A minibinder against ribosomal protein uS17

The starting design is an 89-residue minibinder with two helices, and the prediction finds no reliable way to seat it on its target, the small ribosomal subunit protein uS17 from the Patescibacteria group. Every structure here, like every gain, loss or tie in binding, is computed rather than measured.

Target sequence: MTTTNSSKRTDVRRSLIGTVTSNAMAKTIVVRVERMVQHPKYGKTYMVSKKYKAHDAEGKARLGDVVEIQETRPLSADKRWRYIKTITENK

Starting binder sequence: DEEAEEEAEEAAERLLKSYKRNMKYLKNIAKMAEKAKRYEKKGKRRKGERVRKRAAKMLRVAMRQFLNEVIIILRQFKERLEELEEEEQ

Predicted starting complex, target first:
């Protein structure tokens, strides 16, 4: 795209919801997000699973919680997400 | 007011797009369930069971994904409305 002026919202940050699989690192959680993807060429639907490192400054997320994370500017080489809130606490 | 109406229209658009995408996933999962039935009719019970279990897992993931997308869309809409109310003060 060569357009220098966009009608897109400039601060739309992507959010994901997934399950905390690790909180062993200081102020960092690992969140597993599972989602369905449709192959653009063949139309097949398949499941993908990906782990994201997210910053949890207050240490609120617990192992097994279902949490929301949101895209942010890079906090480190592979930490580009931030904990937002817990959706479902682990029972 | 007009700003709140625009936010509602954007949220509705995001919900519709999410719904359309998720319906495609459900249709493809249904095709897998039919494939499992064909294997069972051919006497391939183990293969049919494996496909059925995979389809069941895909269904759970697809439904969870749709729910999660709706939750995020509605949360962001609610937050925007709250911001607009604070701007009026």
């Amino acid at each position: 795209m060569t357009t220098t002026n966009s009608s897109k919202r400039t601060d739309v940050r992507r959010s994901l919801i997934g399950t905390v699989t690790s909180n062993a690192m200081a102020k960092t959680i690992v969140v597993r997000v599972e989602r369905m993807v449709q192959h653009p060429k063949y139309g097949k639907t398949y499941m993908v699973s990906k782990k994201y490192k997210a910053h949890d400054a207050e240490g609120k997320a617990r192992l097994g919680d279902v949490v929301e994370i949101q895209e942010t500017r890079p906090l480190s080489a592979d930490k580009r997400w931030r904990y937002i809130k817990t959706i479902t606490e682990n029972k | 007011d007009e700003e709140a109406e625009e936010e509602a229209e954007e949220a509705a658009e995001r919900l519709l797009k999410s719904y359309k995408r998720n319906m495609k996933y459900l249709k493809n999962i249904a095709k897998m369930a039919e494939k499992a039935k064909r294997y069972e009719k051919k006497g391939k019970r183990r293969k049919g069971e494996r496909v059925r279990k995979r389809a069941a897992k895909m269904l759970r993931v697809a439904m969870r994904q749709f729910l999660n997308e709706v939750i995020i869309i509605l949360r962001q809409f609610k937050e925007r409305l709250e911001e607009l109310e604070e701007e009026e003060q």

Swaps are always in the binder, and each mutant is compared with the baseline, the best design so far.

Mutant 1. The Arg75Asp variant is predicted to lose affinity. A long, positive side chain on helix 2 becomes short and negative, but with neither version reliably placed, no contact explains the loss. Arg75 stays.

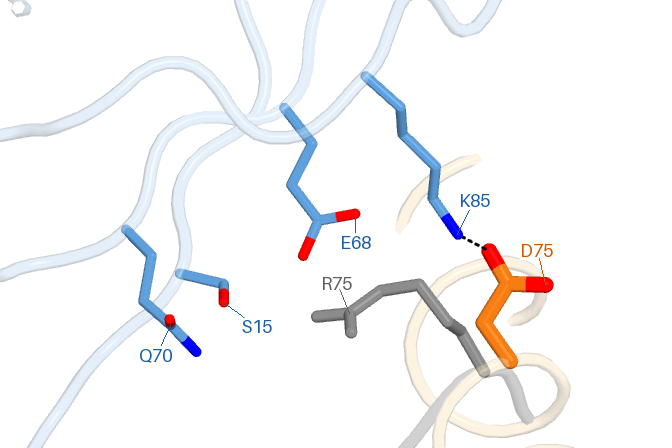
Arg75Asp near target Ser15, Glu68, Gln70 and Lys85, with the old side chain gray, the new one orange and target residues blue. In every panel, a dashed line is a polar contact in that particular model; some don't hold up in repeat predictions, and the text doesn't count them.

Mutant 2. According to the prediction, Val61Thr with Arg75Leu makes the binder worse at holding the target. Helix 2 gains a hydroxyl at one site and trades a charge for a hydrophobic group at the other. The placement remains uncertain, and both swaps are dropped.

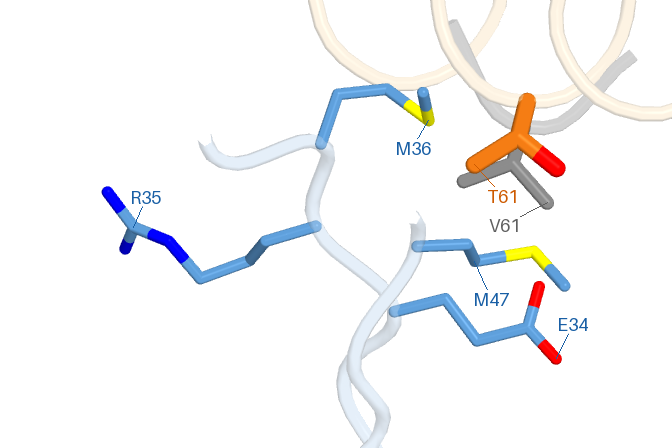
Val61Thr near target Glu34, Arg35, Met36 and Met47.

Mutant 3. Tyr25Phe counts as neutral for predicted binding. This helix 1 swap keeps the aromatic ring and removes its hydroxyl. The binder still has no settled position, and the baseline stands.

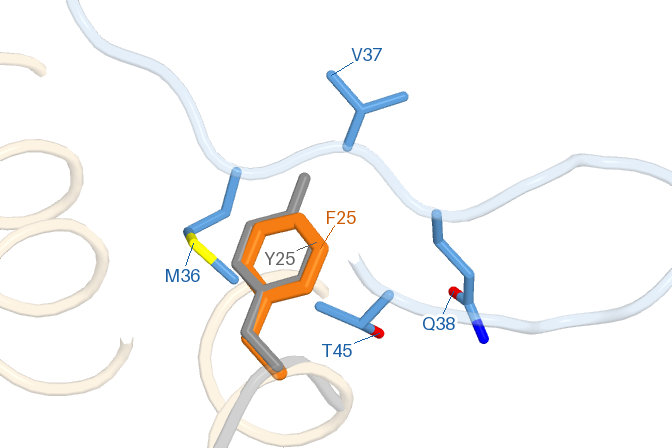
Tyr25Phe near target Met36, Val37, Gln38 and Thr45.

Mutant 4. When Tyr25Ile and Gln76Ser are introduced, the modelled complex is weaker. A branched side chain replaces the ring on helix 1, and a polar one shortens on helix 2. There are no dependable contacts to interpret, and neither swap is kept.

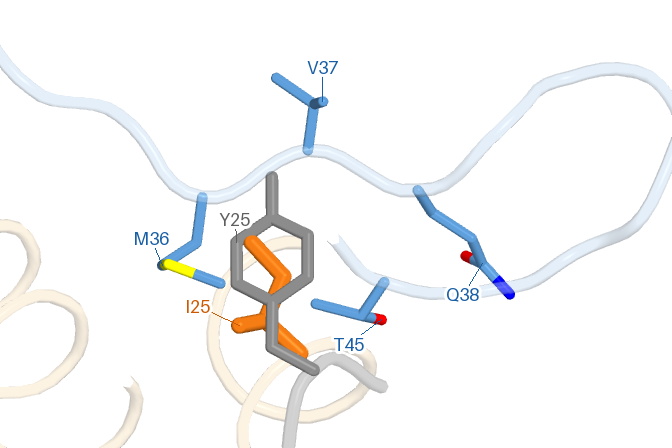
Tyr25Ile near target Met36, Val37, Gln38 and Thr45.

Mutant 5. Swapping in Gln65Lys and Gln76His is expected to leave a weaker binder. Two amides on helix 2 give way to a charged amine and an imidazole ring. With the binding mode unresolved, the cause is unclear, and both glutamines stay.

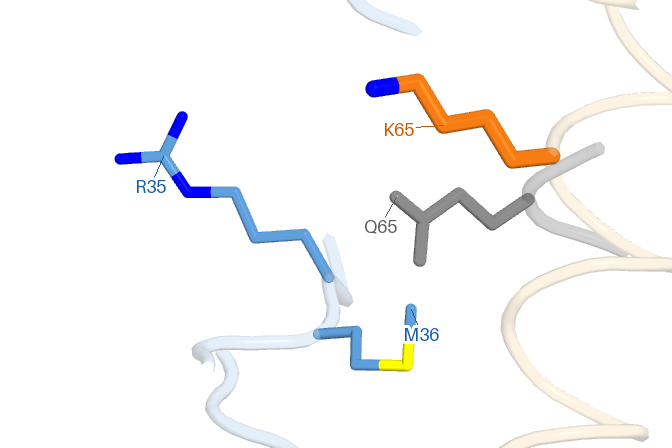
Gln65Lys near target Arg35 and Met36.

Mutant 6. The Met58Gln variant roughly keeps its predicted affinity. A polar side chain of similar length replaces a hydrophobic one on helix 2 without settling the binder onto the target. Met58 stays.

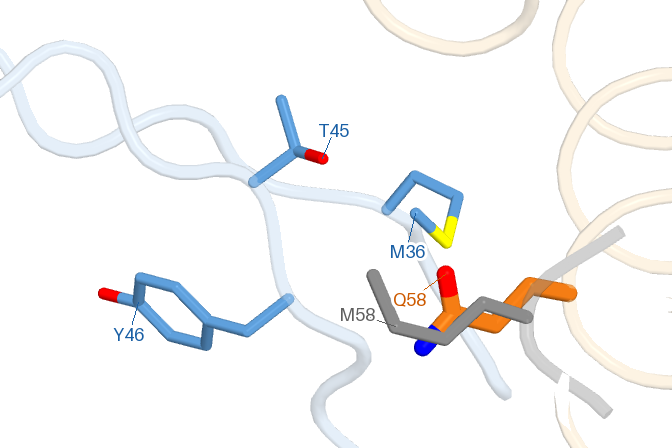
Met58Gln near target Met36, Thr45 and Tyr46.

Mutant 7. According to the prediction, Glu10Asp makes the binder about as good at holding the target. The helix 1 side chain shortens but keeps its charge, and the placement is still in doubt. The baseline is unchanged.

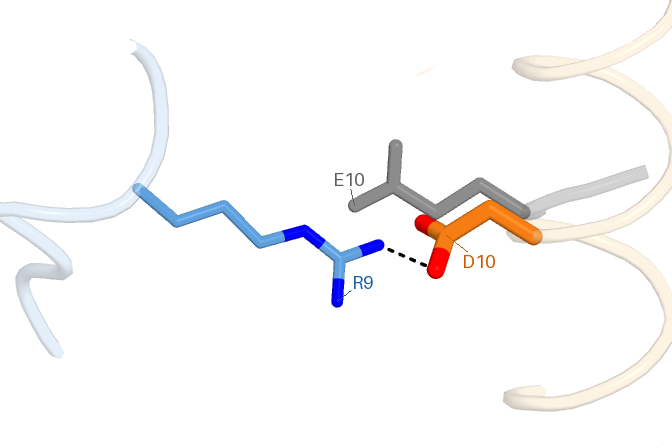
Glu10Asp near target Arg9.

Mutant 8. Glu7Ile is a predicted winner for binding and becomes the baseline. The binder now has a defined position on the target, although Ile7, on helix 1, makes no lasting contact with it. Replacing an acid with a hydrophobic residue may help indirectly, but the contacts do not show how.

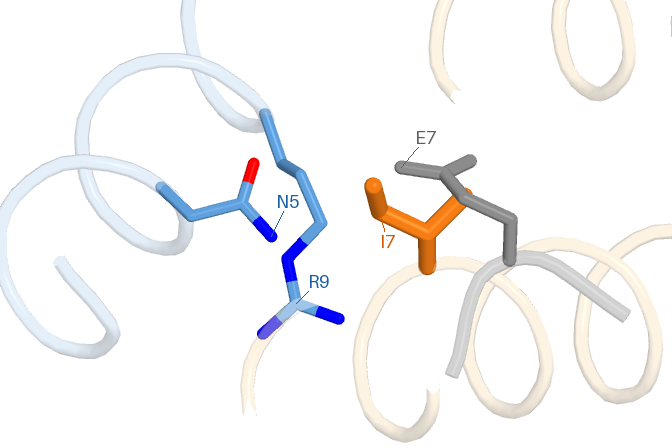
Glu7Ile near target Asn5 and Arg9.

Mutant 9. When Tyr25Phe and Gln65Asn are introduced, the computed complex is weaker. In the baseline, binder Tyr25 rests against target Met36, Val37 and Thr45, binder Gln65 lies against target Arg35, and both hydrogen-bond to the backbone of target Met36. The mutant loses its defined position and is dropped. Phenylalanine lacks the hydroxyl and asparagine has less reach, so weaker anchoring is plausible, though neither swap can be singled out.

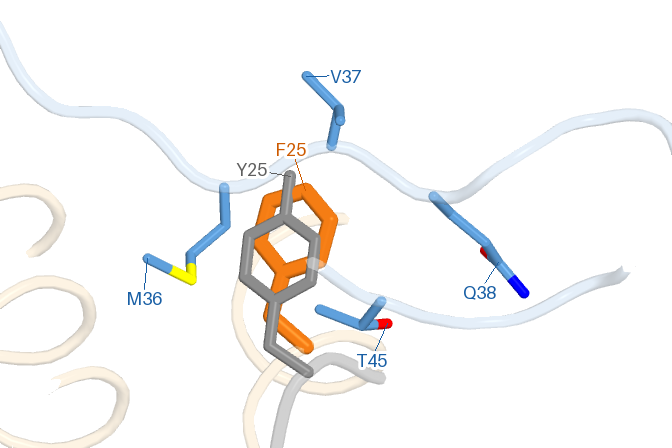
Tyr25Phe beside target Met36, Val37, Gln38 and Thr45.

Mutant 10. Swapping in Arg80Gln is expected to leave an about equally good binder. Arg80, on helix 2, has no stable target contact, whereas Gln80 grazes target Val12, and binder Gln76 gains a hydrogen bond to the backbone of target Arg13. These additions bring no clear benefit, so the baseline stands.

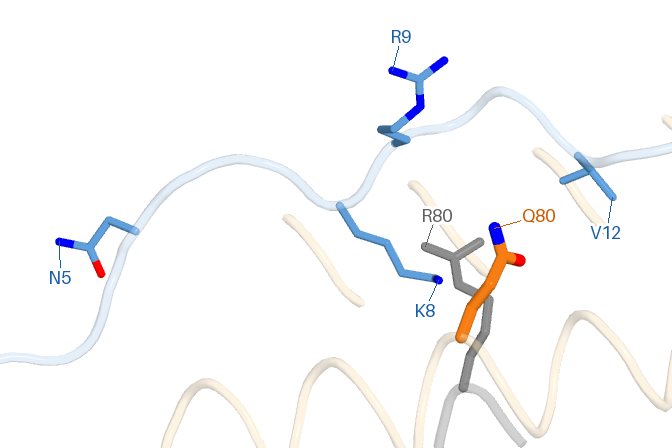
Arg80Gln near target Asn5, Lys8, Arg9 and Val12.

Mutant 11. The Leu67Lys variant gains predicted affinity and is carried forward. Neither side chain at this helix 2 position steadily touches the target, so contacts do not explain the gain. Lysine may simply suit a partly exposed site better than leucine.

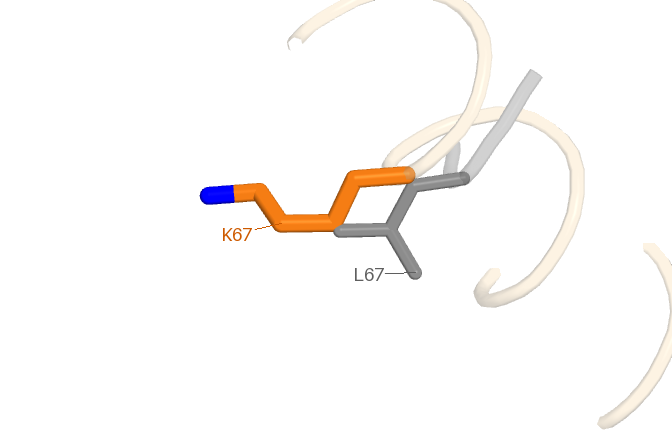
Leu67Lys, with no target residue close enough to draw.

Mutant 12. According to the prediction, Lys41Ser makes the binder no better or worse at holding the target. Neither residue engages the target from this helix 1 site, which may be why losing the charge matters little. Lys41 stays.

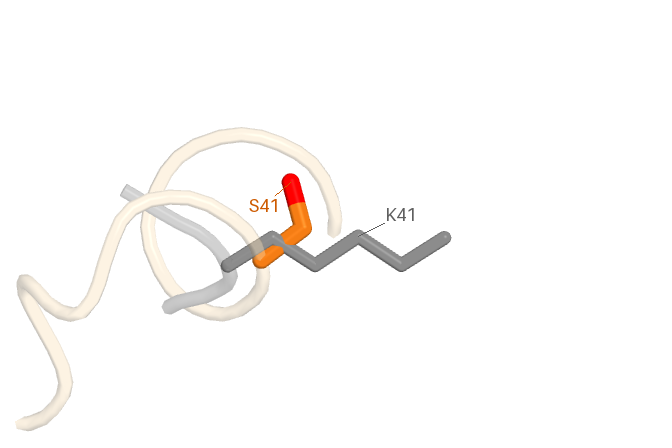
Lys41Ser, with no target residue close enough to draw.

Mutant 13. Asn68Asp is a loser for predicted binding and is dropped. Both side chains lie against target Ile17 from helix 2, but the mutant loses the salt bridge between binder Arg64 and target Glu34. The new acid may draw Arg64, one helical turn away, from its partner, and a charge probably sits poorly against isoleucine.

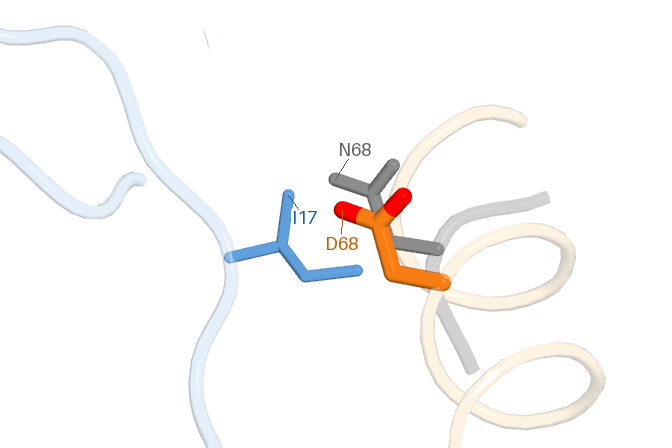
Asn68Asp near target Ile17.

Mutant 14. When Glu10Met and Arg80Gln are introduced, the modelled complex is tighter, and both join the baseline. Neither old residue has a steady target contact. Now Met10 on helix 1 packs against target Thr10, and Gln80 on helix 2 hydrogen-bonds to the backbone of target Arg9. Binder Glu3 also gains a salt bridge to that arginine, and binder Gln76 meets target Val12. The benefit probably comes from gripping this target loop with both helices. Arg80Gln alone is neutral on an earlier baseline, which suggests a role for Met10 or for the combination.

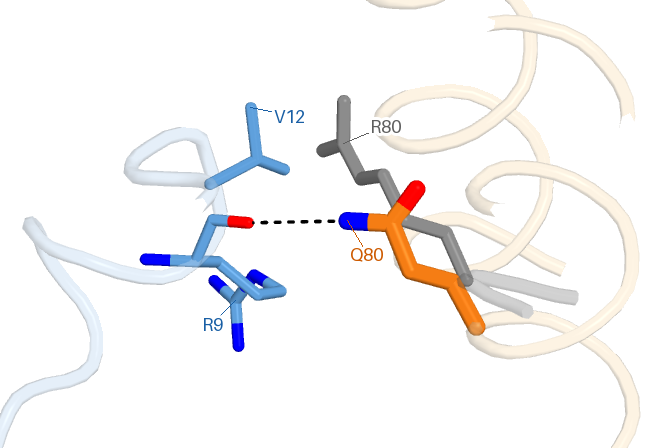
Arg80Gln near target Arg9 and Val12.

Mutant 15. Swapping in Asp1Ser, Asn22Phe and Tyr25Asn is expected to leave a stronger binder, and all three are kept. Position 1, at the chain's tip, and position 22, on helix 1, make no lasting target contact before or after. Asn25 still touches target Met36 but gives up tyrosine's hydrogen bond to that backbone and its packing against target Val37 and Thr45. Binder Lys24 gains a hydrogen bond to target Gln38, while binder Asn28 loses one to the backbone of target Gly43. This exchange does not clearly explain the gain, and no single swap can be credited.

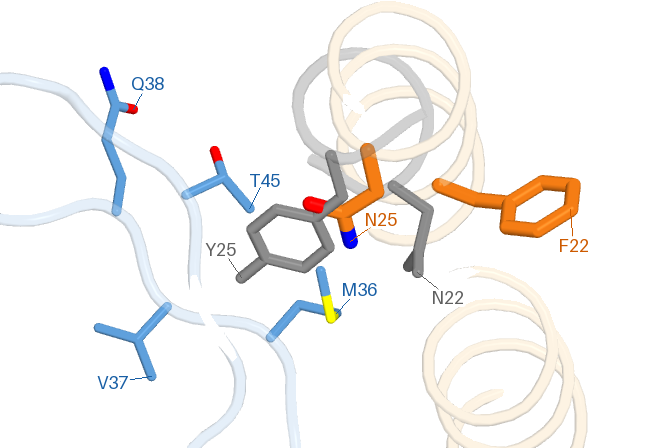
Tyr25Asn and Asn22Phe, shown with target Met36, Val37, Gln38 and Thr45.

Mutant 16. The variant with Lys57Phe and Val61Asp loses a great deal of predicted affinity and is dropped. On helix 2, Lys57 lies against target Met47, a contact Phe57 does not keep. Binder Val61 nestles among target Glu34, Arg35, Met36 and Met47, whereas Asp61 packs only against Met47 and brings a negative charge close to Glu34. Binder Ala62 picks up target Met36, but binder Asn28 and Met58 lose their packing against target Thr45 and Met47, respectively. Charge repulsion and lost packing are likely causes, though the swaps are not tested separately.

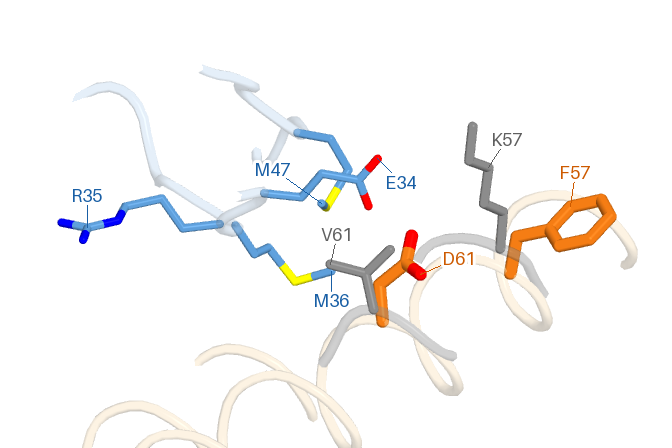
Val61Asp and Lys57Phe near target Glu34, Arg35, Met36 and Met47.

The best design is mutant 15, which carries Asp1Ser, Glu7Ile, Glu10Met, Asn22Phe, Tyr25Asn, Leu67Lys and Arg80Gln. It is predicted to bind far better than the start, with a confidently modelled interface.

Final binder sequence: SEEAEEIAEMAAERLLKSYKRFMKNLKNIAKMAEKAKRYEKKGKRRKGERVRKRAAKMLRVAMRQFKNEVIIILRQFKEQLEELEEEEQ

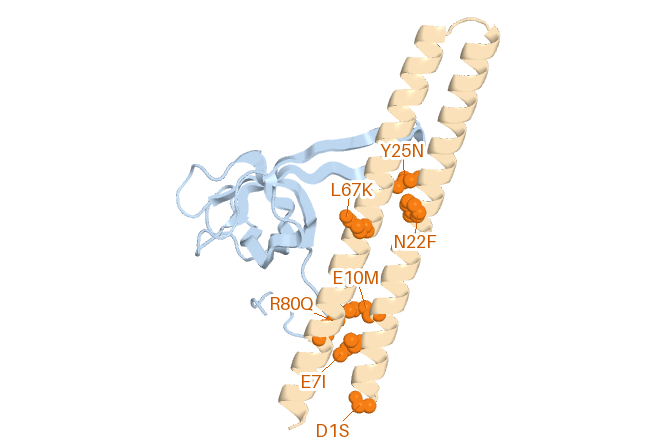
The final complex, with the target pale blue, the binder pale orange and side chains that differ from the start as orange spheres.

The predictions favor a binder that lays helix 2 across the target's strands, with hydrophobic side chains on two patches. Binder Met58 and Val61 cover the area around target Met36 and Met47, while binder Ile71 and Ile72, alongside an uncharged Asn68, gather at target Ile17. Positive side chains match the flanking acids, binder Arg64 pairing with target Glu34 and binder Arg75 with target Glu68. Glutamines at binder positions 65, 76 and 80 have the reach to hydrogen-bond to the target backbone at Met36, Arg13 and Arg9, respectively.

At the target's N-terminal loop, the favored design offers the acids Glu3 and Glu87 and the hydrophobic Leu84 to target Arg9, and Met10 to target Thr10. Polar Lys24 and Asn28 on helix 1 bond to target Gln38 and Thr45, and binder position 25 need not be aromatic. Binder Ile7 and Lys67 are favored despite lacking steady contacts. The predictions argue against aspartate at binder positions 68 and 75 and, on the evidence of paired swaps only, against polar replacements for Val61 or changes to Gln65 and Gln76.